# Mutations at the interface of a minibinder and a DUF2577 protein

A tryptophan, set among hydrophobic side chains on the target's strands, marks this site on a DUF2577 domain-containing protein from Bacillota. The binder is a helical miniprotein of 63 residues. All structures and changes in binding are computed, and none has been checked by experiment.

Target: MSDANGLVETLKRAAIEAVDAKKPVCIYFGNVISASPLQINVEQKMTLGEKQLVLSRNVTDFKTMVTVDWATQSSLETHTHTVKGRDNSGDGIDLTTGEEDLAHTHRIRGKKEITVHNGLAVGDEVILFRQQEGQKFIVWDRIGK

Starting binder: SEKMTKEEFKELFMRYADEMFEDVKDLLKEYLGIDSKEALEQLQRRTAEALANHPAFQKLFIN

The two are predicted to dock like this:
């Protein structure tokens, strides 16, 4: 028992551990079916909730710094602008500038903090990574339309 | 304006793969054990292949 059977059992355990250590990473495609709470259906076989998902920055809202040097110009040609925003009551507003005959330039320059709204929405298709039989799916990025 | 072959797409993907994977690289290491350059490159090549065969990308290719 302890001589031959012990060695055989040890080799069998080592072989099992070696196989488990080499579980491949698998690539999946999924569709967002709910944004809050986040739910992704993977290949029409399973629905993943937030407990199984790990999001890359690419599929989240995040803040970053950008350098901007924007100029608008009302040339000697006539044009209008529409500005979207909210008033003090939180209501959406659309403002359209009047027709103008003279050019002027506005510049916005410098480093600005922006929020990139890359969070997932219902209907987005995503690519995911998981180790075979692993518990977590990494959501890398959305697929183009 | 001109379409490409799937092999050209995969080559282009691999040219920029490290940049595209930068935001997921630490997650791949932490959760999936991808901790060598060779393992990462293999995953990147398999990803390029998977994307090249995905319906959303077929309009890019010469057929």
């Amino acid at each position: 028992m302890s001589d031959a059977n012990g060695l055989v059992e040890t080799l069998k355990r080592a072989a099992i551990e070696a196989v488990d250590a080499k579980k491949p990473v698998c690539i999946y495609f999924g569709n967002v079916i709910s944004a809050s709470p986040l739910q992704i259906n993977v290949e029409q076989k399973m629905t993943l909730g937030e407990k199984q998902l790990v999001l890359s920055r690419n599929v989240t809202d995040f803040k970053t710094m950008v350098t901007v040097d924007w100029a608008t110009q009302s040339s000697l040609e006539t044009h209008t602008h529409t500005v979207k925003g909210r008033d003090n009551s939180g209501d959406g507003i659309d403002l359209t500038t009047g027709e103008e005959d003279l050019a002027h330039t506005h510049r916005i320059r410098g480093k600005k903090e922006i929020t990139v709204h890359n969070g997932l929405a219902v209907g987005d298709e995503v690519i995911l990574f998981r180790q075979q039989e692993g518990q977590k799916f990494i959501v890398w990025d959305r697929i183009g339309k | 304006s001109e379409k490409m072959t799937k092999e050209e797409f995969k080559e282009l993907f691999m040219r920029y793969a490290d940049e595209m994977f930068e935001d997921v690289k630490d997650l791949l290491k932490e959760y999936l054990g991808i901790d060598s350059k060779e393992a990462l490159e293999q995953l990147q090549r398999r990803t390029a292949e998977a994307l090249a065969n995905h319906p959303a990308f077929q309009k890019l290719f010469i057929n």

Initially, binder Phe13, Met20, Phe21 and Val24 surround target Trp140, while binder Leu32 and Leu43 meet target Val25 and Phe129. Each variant mutates the binder and is compared with the reference, the best design so far.

## 1. Positions 54 and 57

With phenylalanine in place of His54 and leucine in place of Phe57, the predicted effect is negative. Position 54 loses its hydrogen bond to target Glu125, and although both new side chains touch target Ile143, the starting design remains the reference.

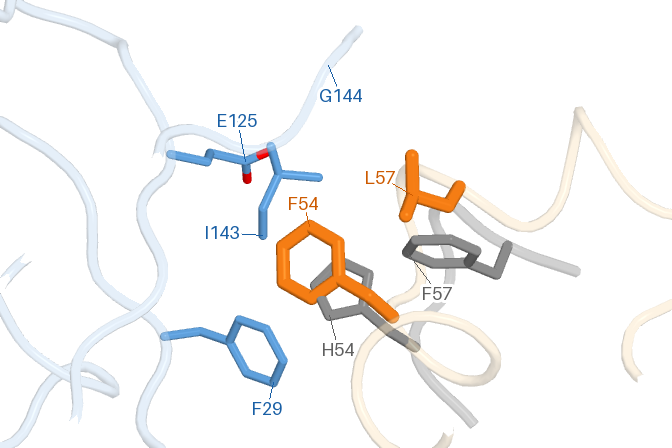
Phe54 and Leu57 (orange) replace the old side chains (gray) near target Phe29, Glu125 and Ile143 (blue). Only one of the repeated predictions is pictured each time, with dashes for its possible hydrogen bonds; a bond that most other predictions lack is treated as absent in the text.

## 2. Positions 27 and 32

Isoleucine in place of Leu27 and lysine in place of Leu32 are predicted to destabilize the complex greatly. No reliable pose emerges. Leu32 had rested among target Val25, Phe129 and Ile138, a nonpolar setting that probably suits a charge poorly.

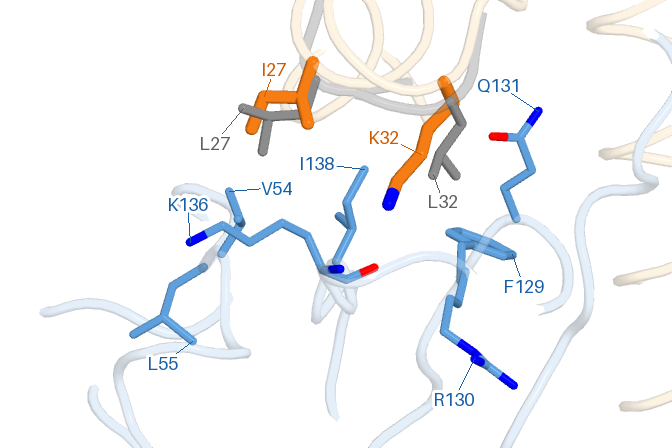
Ile27 and Lys32, overlaid on the reference pose, near target Val54, Phe129 and Ile138.

## 3. Positions 16 and 34

The variant with asparagine in place of Tyr16 and methionine in place of Ile34 outperforms in silico and becomes the reference. Position 16 stays off the interface, and methionine keeps the contact with target Val25. Binder Leu28 and His54 now reach target Ile138 and Ile143, respectively, but neither mutation can be credited alone.

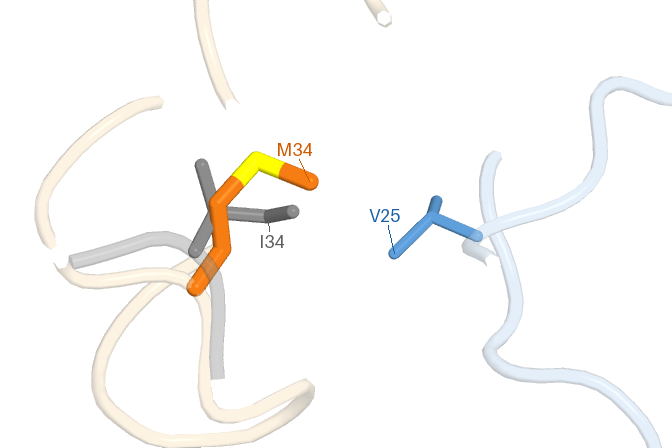
Methionine in place of Ile34, beside target Val25.

## 4. Positions 57 and 59

Tyrosine in place of Phe57 and histidine in place of Lys59 are predicted to stabilize the complex, and both are kept. Tyrosine retains target Ile143 and adds packing and a hydrogen bond at the backbone of target Gly144. This plausibly explains the gain, as position 59 makes no lasting contact.

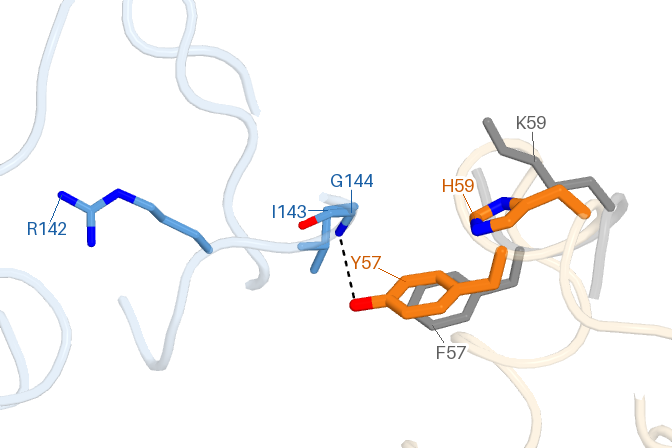
The new Tyr57 and His59, with target Arg142, Ile143 and Gly144.

## 5. Positions 46 and 54

For phenylalanine in place of both Arg46 and His54, the predicted effect is strongly negative. The binder cannot be placed with confidence. Phenylalanine can supply neither the hydrogen bond from Arg46 to the target's Val25 backbone nor that from His54 to target Glu125.

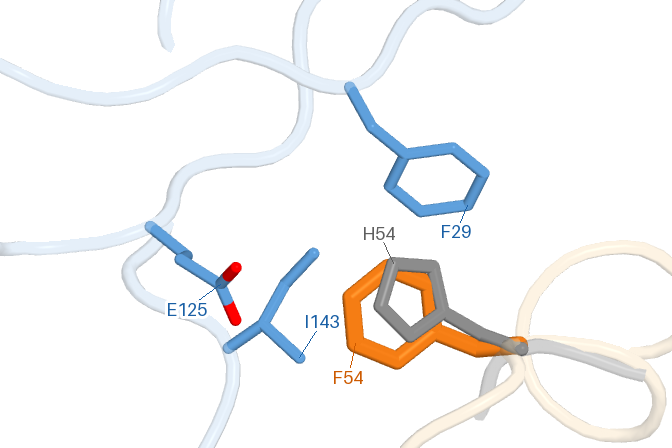
Phenylalanine in place of His54, with target Phe29, Glu125 and Ile143.

## 6. Positions 24 and 27

With isoleucine in place of both Val24 and Leu27, the binder underperforms badly in silico. Position 24 adds target Ser56 and Phe129, while position 27 loses Ser56 and binder Leu28 leaves target Phe129 and Ile138. The reshaped side chains may disturb how the second helix sits.

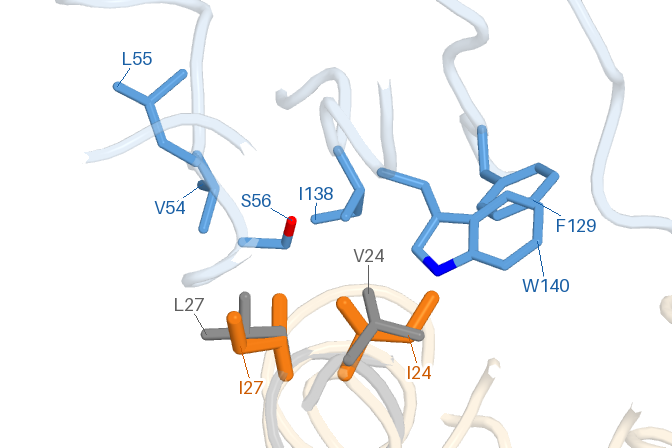
The new Ile24 and Ile27, near target Val54, Ser56, Phe129 and Trp140.

## 7. Positions 21 and 31

Isoleucine in place of Phe21 and leucine in place of Tyr31 have a large negative predicted effect. Position 21 loses target Phe129 and only grazes target Trp140. Leu31 keeps target Val54 and adds Ile138, but binder Leu32 loses target Phe129 and Arg130, suggesting looser packing nearby.

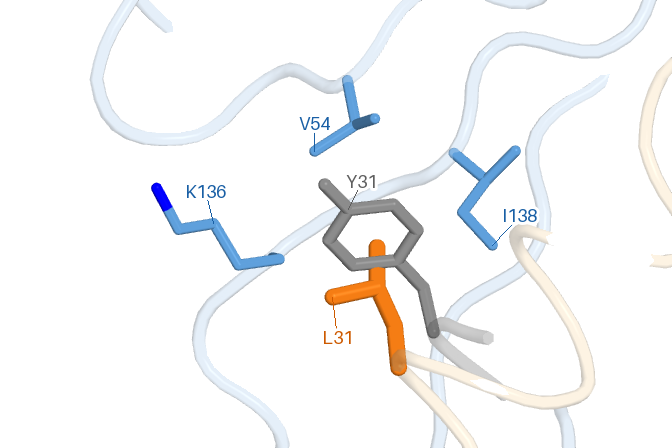
Leucine in place of Tyr31, with target Val54, Lys136 and Ile138.

## 8. Positions 24 and 62

With aspartate in place of Val24 and proline in place of Ile62, the predicted effect is positive, and both enter the reference. Where valine simply lay against target Trp140, aspartate hydrogen-bonds to it and to target Ser56. Indole NH and hydroxyl groups suit a carboxylate, perhaps offsetting the lost backbone hydrogen bond between binder Met20 and Trp140. Position 62 stays off the interface.

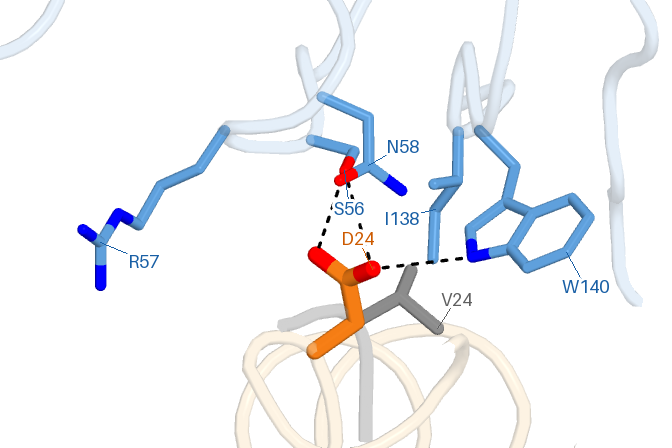
Aspartate in place of Val24, near target Ser56, Arg57 and Trp140.

## 9. Positions 16 and 27

Serine in place of Asn16 and threonine in place of Leu27 are predicted to destabilize the complex. Position 16 still has no steady partner, while the shorter threonine trades target Val54 for Ile138. Binder Asp24 exchanges its hydrogen bonds for one to the target's Arg57 backbone, and binder Phe13 leaves target Trp140.

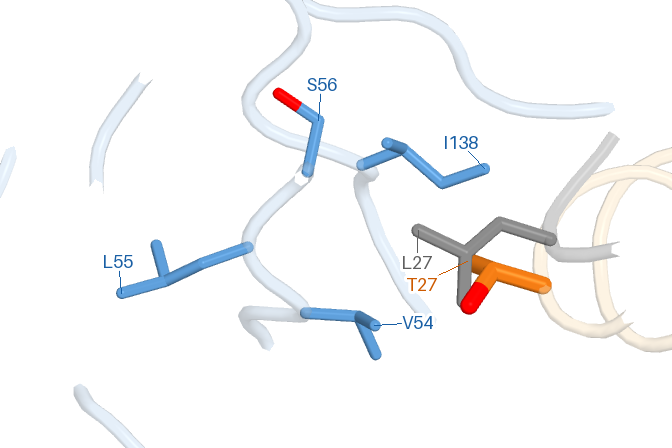
Threonine in place of Leu27, near target Val54, Ser56 and Ile138.

## 10. Positions 28 and 43

Carrying arginine in place of Leu28 and isoleucine in place of Leu43, this variant underperforms severely in silico. Its pose is uncertain. Arginine may bring charge too near target Phe129 and Ile138, or isoleucine's branching may spoil the fit against target Val25, Ile27 and Phe129.

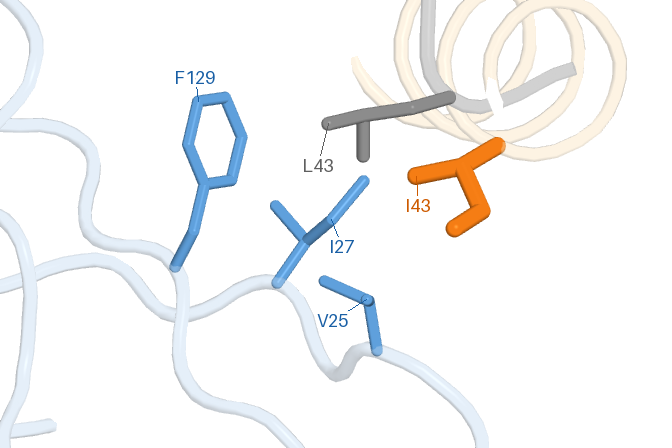
Isoleucine in place of Leu43, overlaid on the reference pose, with target Val25, Ile27 and Phe129.

## 11. Positions 31 and 35

Asparagine in place of Tyr31 and glycine in place of Asp35 are predicted to destabilize the complex markedly. Asparagine keeps target Ile138 but loses Val54 and Lys136, presumably lacking the ring's reach. Glycine has no steady target contact, though it could loosen its loop.

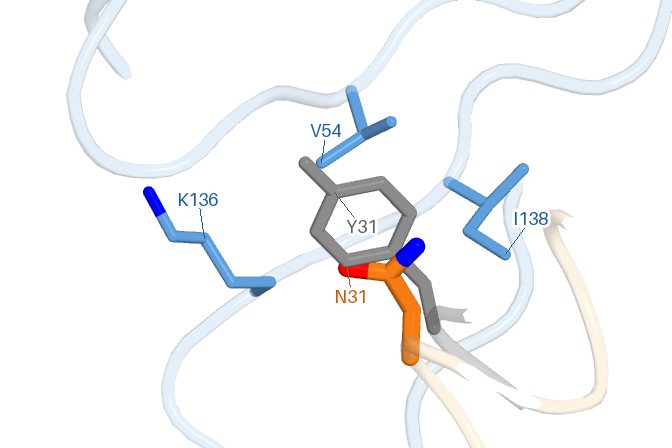
Asparagine in place of Tyr31, with target Val54, Lys136 and Ile138.

## 12. Positions 31 and 33

For serine in place of Tyr31 and arginine in place of Gly33, the predicted effect is strongly negative. Serine gives up target Val54 and Lys136. Arginine leans on target Gln131, but the binder shifts and its Leu32 loses a backbone hydrogen bond with that glutamine.

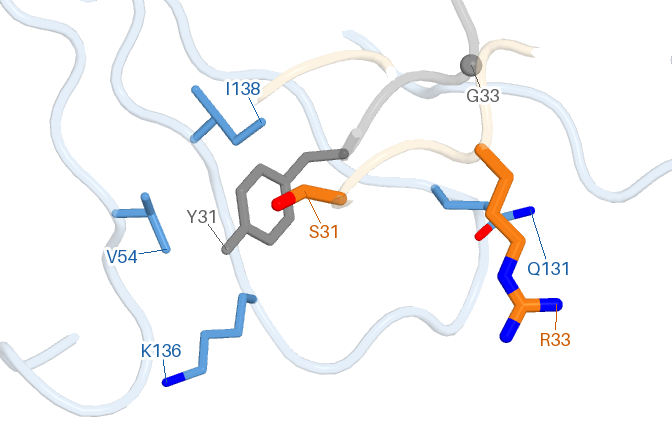
The new Ser31 and Arg33, with target Val54, Gln131, Lys136 and Ile138.

## 13. Positions 19 and 35

With leucine in place of Glu19 and alanine in place of Asp35, the binder underperforms by a wide margin in silico. No dependable pose is found. Neither original residue steadily touches the target, so contacts do not explain the result.

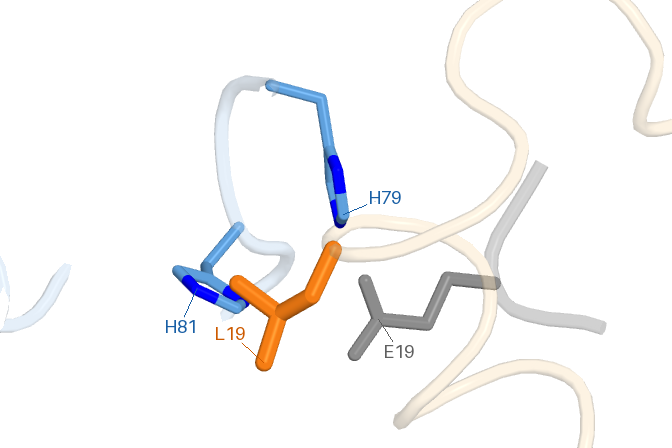
Leucine in place of Glu19, overlaid on the reference pose, with target His79 and His81.

## 14. Positions 27 and 28

Phenylalanine in place of both Leu27 and Leu28 is predicted to destabilize the complex greatly. Phe27 adds target Ser56 and Ile138, and Phe28 settles against target Phe129 and Trp140. Binder Asp24, however, loses its hydrogen bond to Ser56, and the rings may crowd the site.

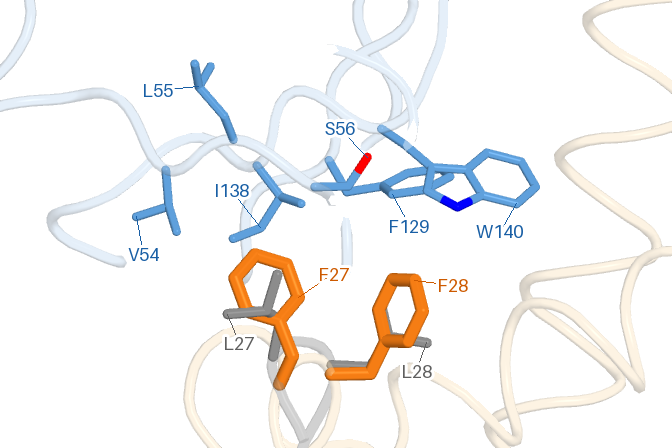
The new Phe27 and Phe28, near target Val54, Ser56, Phe129 and Trp140.

## 15. Positions 23 and 50

Serine in place of Asp23 and isoleucine in place of Ala50 have a negative predicted effect. Serine forfeits the salt bridge with target Arg57, and binder Asp24 loses its hydrogen bond to target Trp140. Isoleucine's added contact with target Ile27 apparently does not compensate.

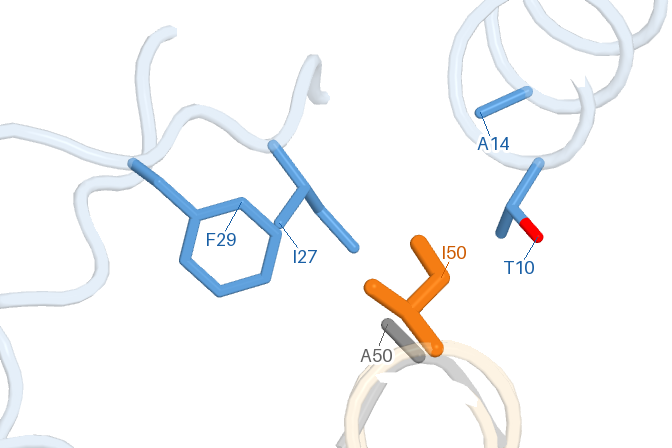
Isoleucine in place of Ala50, with the old binder overlaid on the new pose, near target Ile27 and Phe29.

## 16. Positions 31 and 57

The variant with phenylalanine in place of both Tyr31 and Tyr57 underperforms sharply in silico. Only hydroxyl groups are removed. Position 31 keeps its partners, whereas position 57 loses its packing and hydrogen bond with target Gly144, the more visible explanation, though either mutation could contribute.

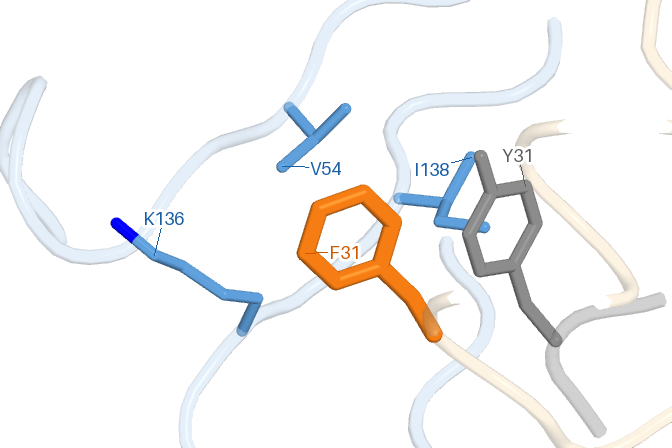
Phenylalanine in place of Tyr31, with target Val54, Lys136 and Ile138.

## 17. Positions 21 and 54

Valine in place of Phe21 and serine in place of His54 leave predicted binding about unchanged, so the reference stands. Valine keeps target Trp140 but loses Phe129, and serine keeps target Phe29 but loses Glu125 and Ile143. Binder Asp24 again switches its hydrogen bonding to the target's Arg57 backbone. The lost contacts thus appear dispensable here.

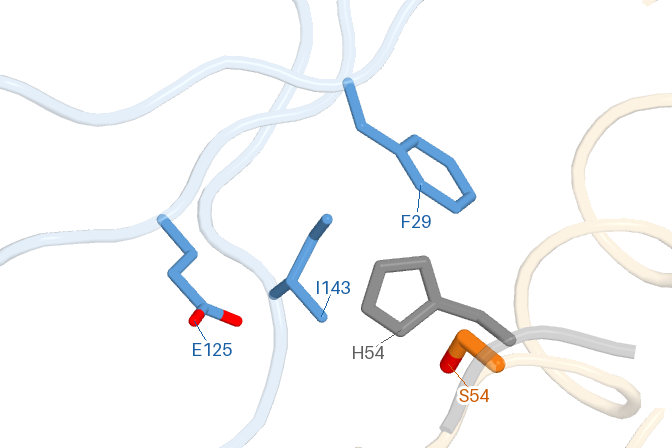
Serine in place of His54, with target Phe29, Glu125 and Ile143.

## 18. Positions 32 and 39

With phenylalanine in place of Leu32 and glutamate in place of Ala39, the predicted effect is roughly neutral, and neither is kept. The ring preserves leucine's contacts, and glutamate forms a salt bridge with target Lys22. Packing lost by binder Tyr31 and Leu51 may cancel any benefit.

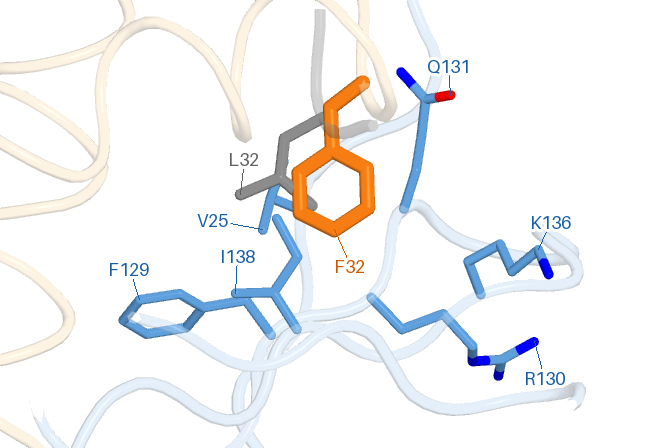
Phenylalanine in place of Leu32, near target Val25, Phe129, Gln131 and Ile138.

## The final design and what the target favors

The best design is variant 8, which far outperforms the start in silico and carries Asn16, Asp24, Met34, Tyr57, His59 and Pro62.

Final binder: SEKMTKEEFKELFMRNADEMFEDDKDLLKEYLGMDSKEALEQLQRRTAEALANHPAYQHLFPN

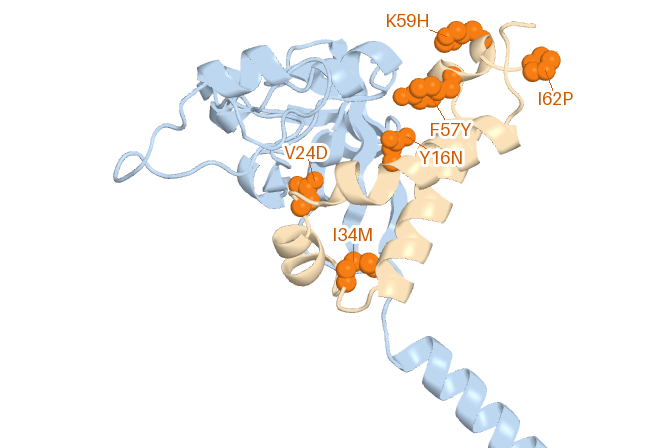
The final complex, with the target pale blue, the binder pale orange and the mutated side chains as orange spheres.

The predictions favor a hydrophobic center: binder Phe13, Met20 and Phe21 on target Trp140, binder Leu32 and Leu43 on target Val25 and Phe129, and binder Ala50 and Leu51 on target Phe29. Valine at 21, phenylalanine at 32 and serine at 54 appear tolerated.

Around this center they favor matched polar groups: binder Asp24 by target Ser56 and Trp140, binder Asp23 opposite target Arg57, and binder Tyr57 at the target's Gly144 backbone.

Because mutations come in pairs, single-position advice is an inference. The predictions favor keeping binder Leu27, Tyr31 and Asp35, since every variant replacing them underperforms. They also argue against positive charge at 28 or 32, phenylalanine at 46 or 54, and adding bulk merely to gain contacts.